The target is phosphatidylethanolamine-binding protein.

Target sequence: MNLNFNRKIFSRKTVGLLATLALAAGFAQAAEFKVESVSQQDGRLLNAQFANGMGCQGGNQSPQVKWSGAPAGTRSFVVTMYDPDAPTGSGWWHWVTANIPASVSELPAGGKLPAGALAINNDAGQPGYGGACPPLGQNHRYVITVHALKVEKLDLPPNATPALVGFMSWAHGLGKASLTLMGSR

Starting minibinder sequence: MTPREFYEELVETLKAFDINDGKEKEKMKKFAPEFLQEFGFKDDEEFFKFVQKNKKHMIEFFKMFI

The predicted pose of the binder on its target:
């Protein structure tokens, strides 16, 4: 058996499994832990959160994310936005932010990250937020998740991927909360 | 090698892994290319340091695929 076969088995299916398990666990675990956003209307992302390019004419602005009720013992947060419906075989990570201090419970729309937080490369290969741009006529889920971690800081290599952050968030997680917003154009 | 046999070998290699043991590093090296790509490690040594720090969680995780 060669490494190419093992790579296919490990690669995108493993990443998708991590994301799927994290979403399911969030719905079952966090009765008190909640995520809200004003960057929506009637459960839909605002145009401000859509990409500015590739056929989308949005603002490319990260959504406002506010959370409450994090588990006792929380030492840091990870905040993500993930599209499981992207036609890539593995969804699309629009936003991955790590090492958010435990004292922070809100990220403002389009705001700079708090001191100490890391912008992780999204699935476009760029650090920070990449706006929604679903194919015309498709209605996609954009899942905002806040992970509460029992460590103050994830020890991440410089080019850490969303997959590695997902693994570390699972490994050091105390709980998570999610908000699903719809997006279409 | 079947997908199950692959994950069984990975888990056993993780259990025995010691960054100070050249034989164990050589065994782990066969798995490095996928981890370098999927987790964003720059080279084998960065991956080995990650394994040394995280092997308990990696074992727990990869047992799910057996």

All structures and effects described here come from computational prediction rather than measurement, and real binding may differ.

## Round 1: position 63

With serine in place of the binder's Lys63, the design ranks better than the start. Neither side chain at this site in helix 3 holds a steady contact with the target. Elsewhere, binder residues Tyr7, Glu38 and Phe61 lose their packing against the target's Ile9, Phe10 and Thr14, respectively, which does not explain the gain. This variant becomes the reference, the best design so far, on which further edits are made.

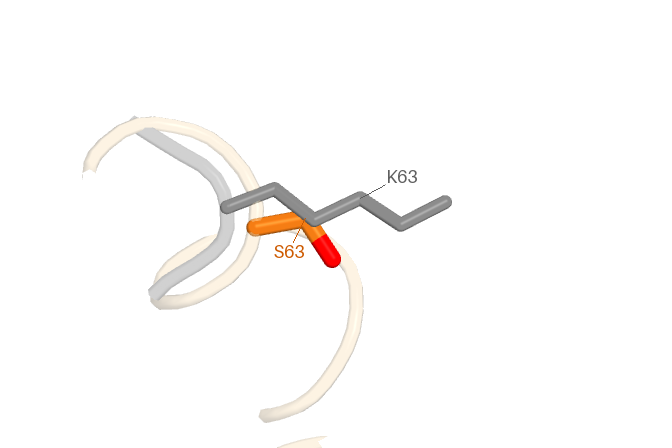
Serine in place of Lys63, with the old side chain gray and the new one orange; target residues, blue in close-ups, are too distant to appear here. In every panel, a dashed line is a polar contact in that particular model; the text follows the consensus of the predictions, so the two can differ.

## Round 2: positions 40, 54 and 61

Leucine in place of both Gly40 and Asn54, with valine in place of Phe61, greatly reduces predicted binding. In the reference, the loop residue Gly40 grazes the target's Asn159, Ala160 and Thr161, while Asn54 rests on its Met168 and Phe61 on its Phe167 and Trp170. The variant cannot be placed reliably on the target. A crowded loop or lost aromatic packing could be responsible, but the edits cannot be separated.

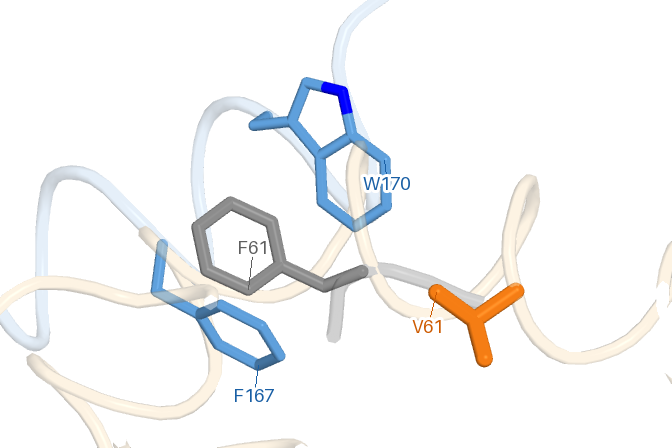
Valine in place of Phe61, overlaid on the reference pose beside the target's Phe167 and Trp170.

## Round 3: position 39

Tyrosine in place of Phe39, in helix 2, makes the modelled interaction weaker. The phenylalanine forms a backbone-to-backbone hydrogen bond with the target's Thr161 and lies against Ala163, Leu164 and Phe167. Tyrosine keeps all but the Phe167 contact, and the pose shifts. The added hydroxyl probably fits poorly against this nonpolar patch.

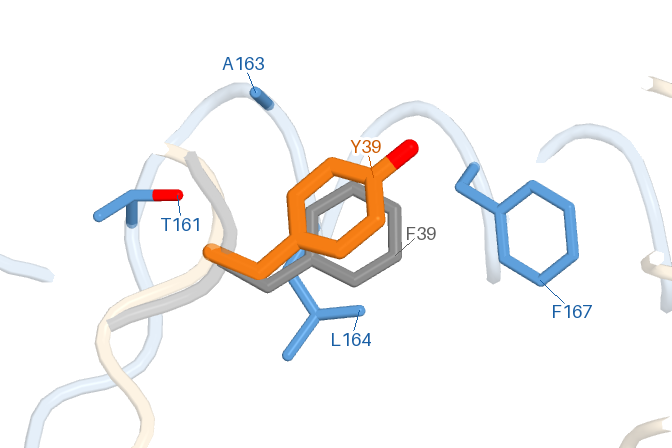
Tyrosine in place of Phe39, with the target's Thr161, Ala163, Leu164 and Phe167.

## Round 4: position 50

Methionine in place of Phe50 is predicted to weaken binding sharply. From helix 3, the original ring spans the target's Leu164, Phe167 and Met168, whereas the variant yields no dependable binding geometry. Since methionine is also hydrophobic, the site appears to need the breadth and rigidity of the ring.

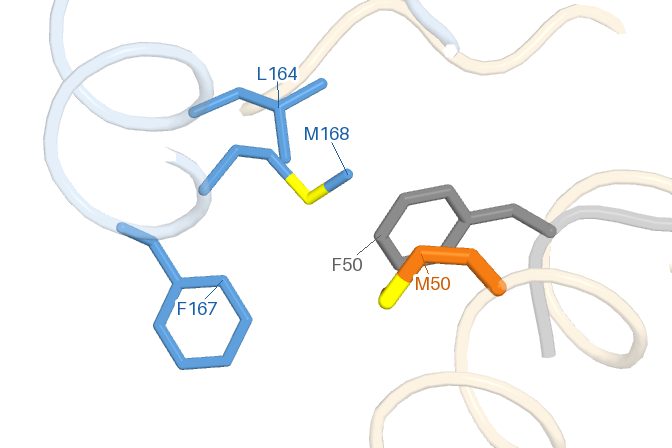
Methionine in place of Phe50, with the target's Leu164, Phe167 and Met168.

## Round 5: position 38

Predicted binding is improved by lysine in place of Glu38, in helix 2. The backbone hydrogen bond to the target's Thr161 persists, and lysine adds packing against Ala163. Its long aliphatic stem may suit that small nonpolar residue, although the charge reversal could also contribute. The reference now carries Lys38 and Ser63.

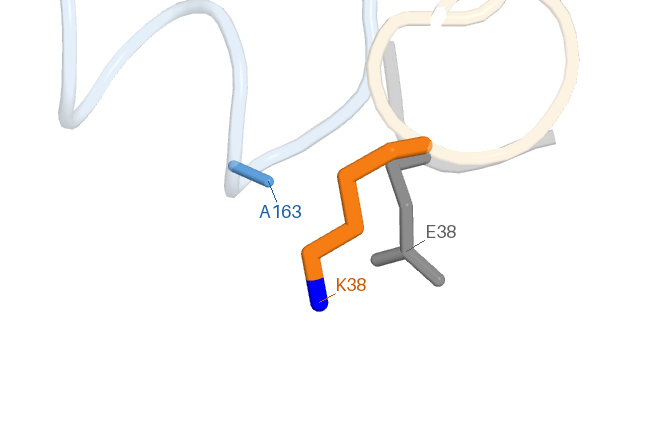
Lysine in place of Glu38, beside the target's Ala163.

## Round 6: position 57

Tyrosine in place of His57 leaves predicted binding essentially unchanged. The histidine, in helix 3, contacts only Ala171 of the target, while the larger ring also reaches Phe167 and His172. Broader contact brings no evident benefit here, and the edit is not kept.

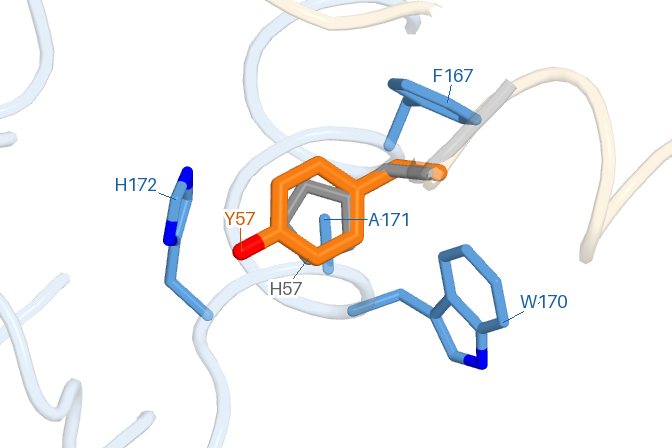
Tyrosine in place of His57, with the target's Phe167, Trp170, Ala171 and His172.

## Round 7: position 37

With lysine in place of Gln37, the design ranks about level with the reference. Either residue at this helix 2 site only brushes the target's Thr161, so the new charge presumably has little to act on. Gln37 stays.

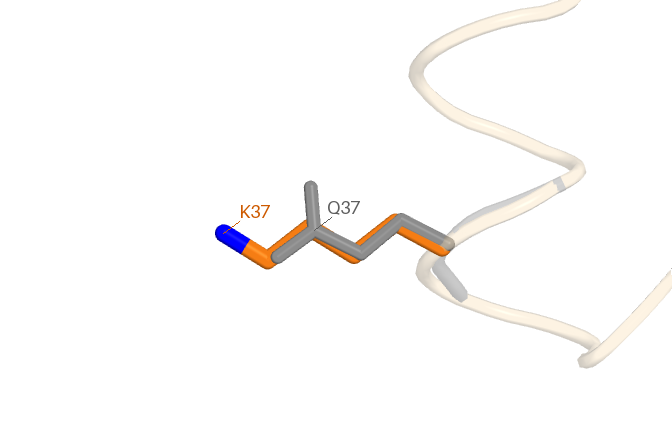
Lysine in place of Gln37, with no target residue near enough to be drawn.

## Round 8: positions 23, 38 and 58

Glutamate in place of both Lys23 and Lys38, with leucine in place of Met58, has a strongly negative predicted effect. Position 23 has no stable target contact in either form, and leucine meets the target's Phe167 as methionine does. Glu38 keeps the hydrogen bond to the target's Thr161 but gives up Ala163. Undoing the earlier gain plausibly accounts for part of the loss, though added negative charge or the branched leucine may also matter.

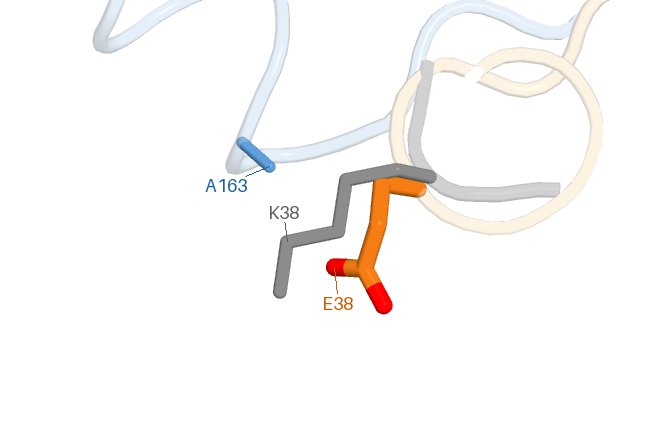
Glutamate in place of Lys38, beside the target's Ala163.

## Round 9: positions 34, 37 and 57

Phenylalanine in place of Glu34, lysine in place of Gln37 and tyrosine in place of His57 together have a roughly neutral predicted effect. Position 34 makes no lasting contact before or after, and position 37 still only skims the target's Thr161. Tyrosine again adds the target's Phe167 and His172 to the Ala171 contact. The result agrees with rounds 6 and 7, and the reference stands.

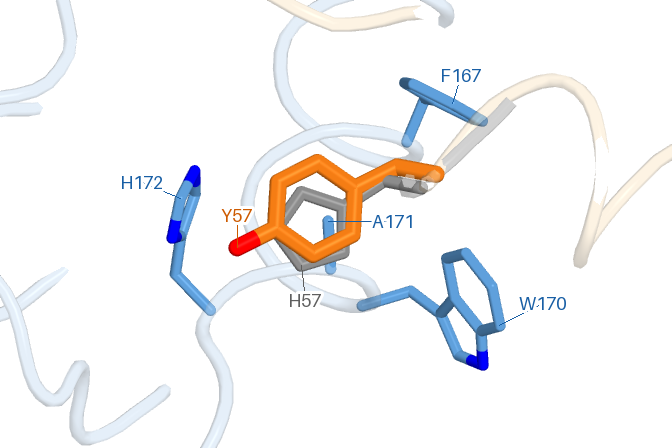
Tyrosine in place of His57, near the target's Phe167, Trp170, Ala171 and His172.

## Round 10: positions 39, 50 and 57

With methionine in place of Phe39, leucine in place of Phe50 and glutamine in place of His57, the design ranks far worse. In the reference, both phenylalanines press on the target's Leu164 and Phe167, and the histidine on Ala171. The variant has no trustworthy pose from which to read new contacts. Removing both phenyl rings is a likely cause, consistent with round 4, though no edit is isolated.

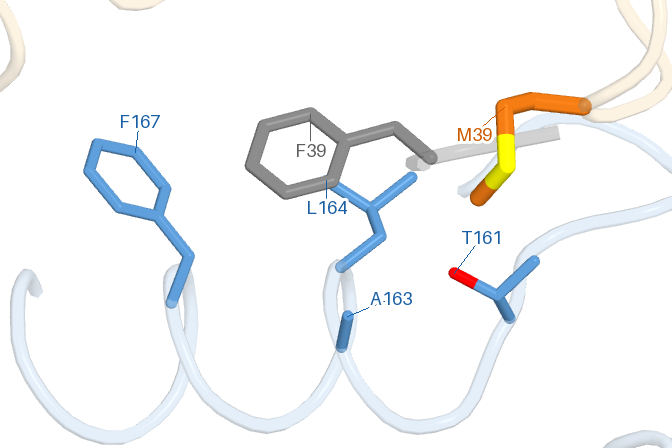
Methionine in place of Phe39, overlaid on the reference pose with the target's Thr161, Ala163, Leu164 and Phe167.

## Round 11: positions 39, 50 and 61

Aspartate in place of Phe39, serine in place of Phe50 and tryptophan in place of Phe61 make the modelled interaction much weaker. All three original rings converge on the target's Phe167, and without them the binder's placement is uncertain. A charged and a small polar side chain would be expected to cover this hydrophobic surface poorly. Whether tryptophan alone is tolerated remains unknown.

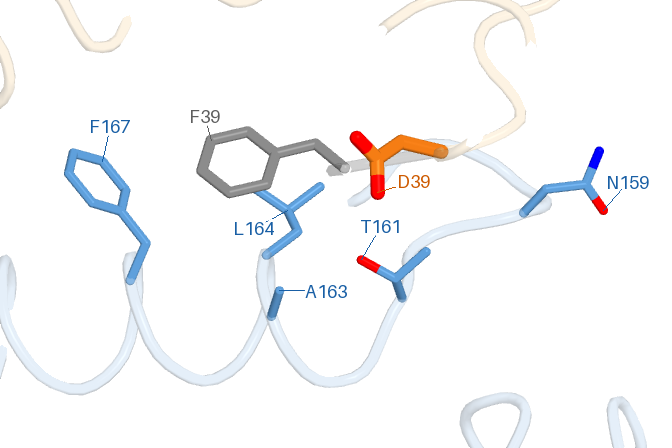
Aspartate in place of Phe39, overlaid on the reference pose with the target's Asn159, Thr161, Ala163, Leu164 and Phe167.

## Round 12: positions 57, 64 and 65

Tyrosine in place of His57, lysine in place of Met64 and arginine in place of Phe65 are together predicted to strengthen binding. Tyrosine once more extends from the target's Ala171 to Phe167 and His172. Lys64 loses the methionine's contact with the target's Trp170, and position 65 has no steady partner either way.

Because tyrosine alone is neutral, the gain seems to require one or both edits at the end of helix 3, perhaps in combination with it. Charged residues may suit these sites better than hydrophobic ones if they face solvent, but the contacts do not establish this. All three edits join the reference.

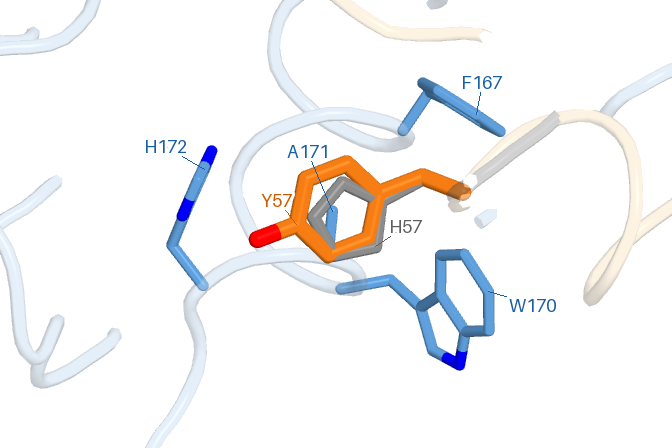
Tyrosine in place of His57, with the old binder overlaid on the new pose beside the target's Phe167, Trp170, Ala171 and His172.

## Round 13: positions 46, 58 and 66

With tyrosine in place of both Glu46 and Ile66, and valine in place of Met58, predicted binding is reduced. Position 46 still meets the target's Pro157, and position 66 remains without a stable contact, but the shorter valine scarcely reaches the target's Phe167. The binder's Phe39 also loses its hydrogen bond to Thr161, and its Asn54 loses contact with Met168. Valine's short reach and low helix propensity may loosen the interface, although the tyrosines could share the responsibility.

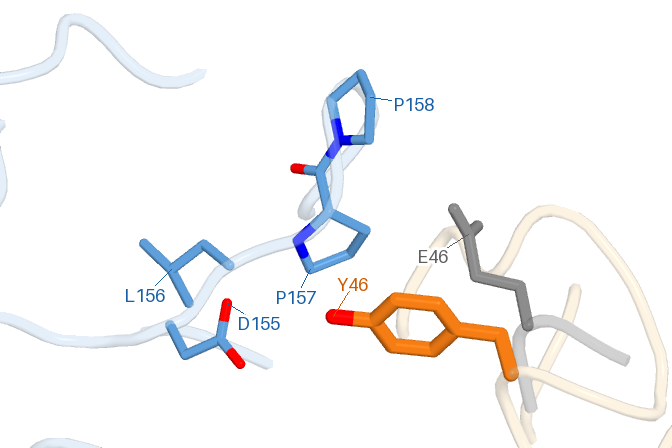
Tyrosine in place of Glu46, with the target's Asp155, Leu156, Pro157 and Pro158.

## Round 14: positions 7, 46 and 53

Arginine in place of Tyr7, glutamine in place of Glu46 and tyrosine in place of Lys53 give a design that ranks far worse. In the reference, Lys53 forms a salt bridge with the target's Asp155, Glu46 lies against its Pro157, and Tyr7 in helix 1 has no persistent target contact. No reliable complex emerges for the variant. Tyrosine cannot supply the salt bridge, which offers one explanation, but replacing Tyr7 might also disturb the binder's own fold.

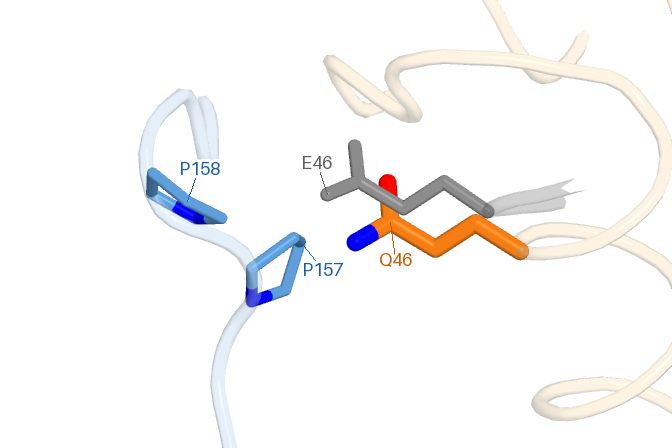
Glutamine in place of Glu46, with the target's Pro157 and Pro158.

## Round 15: positions 4, 61 and 66

Valine in place of each of Arg4, Phe61 and Ile66 has a large negative predicted effect. Positions 4 and 66 lack steady target contacts in both designs, and Val61 still touches the target's Phe167 and Trp170. The contact partners therefore do not explain the loss. Valine probably covers these rings less fully than phenylalanine, which would also fit round 2, but neither round tests that edit alone.

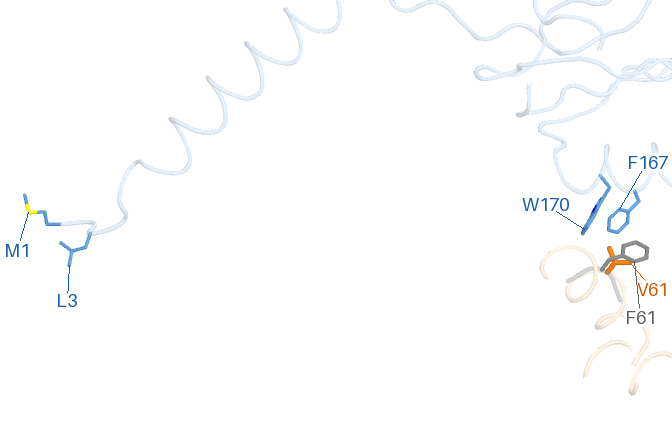
Valine in place of Phe61, with the target's Met1, Leu3, Phe167 and Trp170.

## The resulting design

The best design overall is that of round 12, which carries Lys38, Tyr57, Ser63, Lys64 and Arg65. It ranks far better than the start, and its interface is predicted with confidence.

Final sequence: MTPREFYEELVETLKAFDINDGKEKEKMKKFAPEFLQKFGFKDDEEFFKFVQKNKKYMIEFFSKRI

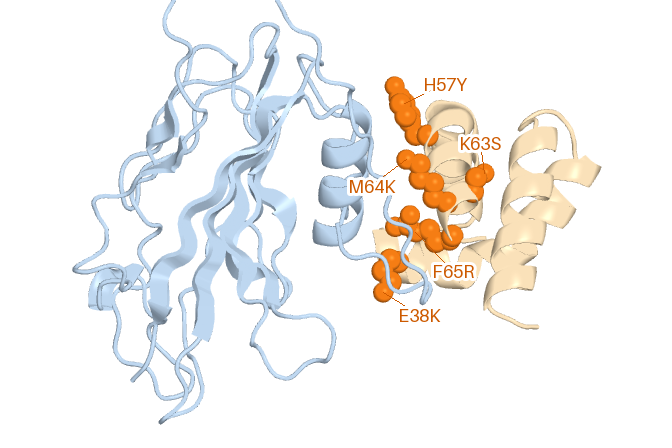
The final complex, with the target pale blue, the binder pale orange and the side chains that differ from the start as orange spheres.

The predictions favor a binder that covers the target's largely hydrophobic helical surface from Ala163 to His172, centred on Phe167. Phenylalanine is preferred at binder positions 39 and 50, on the evidence of single edits, and probably at 61. A long nonpolar side chain such as Met58 appears to complement these rings.

Around this core, the favored design keeps backbone hydrogen bonds from Lys38 and Phe39 to the target's Thr161, packing of Phe41 and Glu46 against its Pro157, and a salt bridge from Lys53 to its Asp155. Lysine is preferred to glutamate at binder position 38 and serine to lysine at 63, while basic residues at 64 and 65 are favored in company with Tyr57. The predictions argue against making the core rings smaller, more flexible or more polar, and against assuming that an added contact is in itself a gain.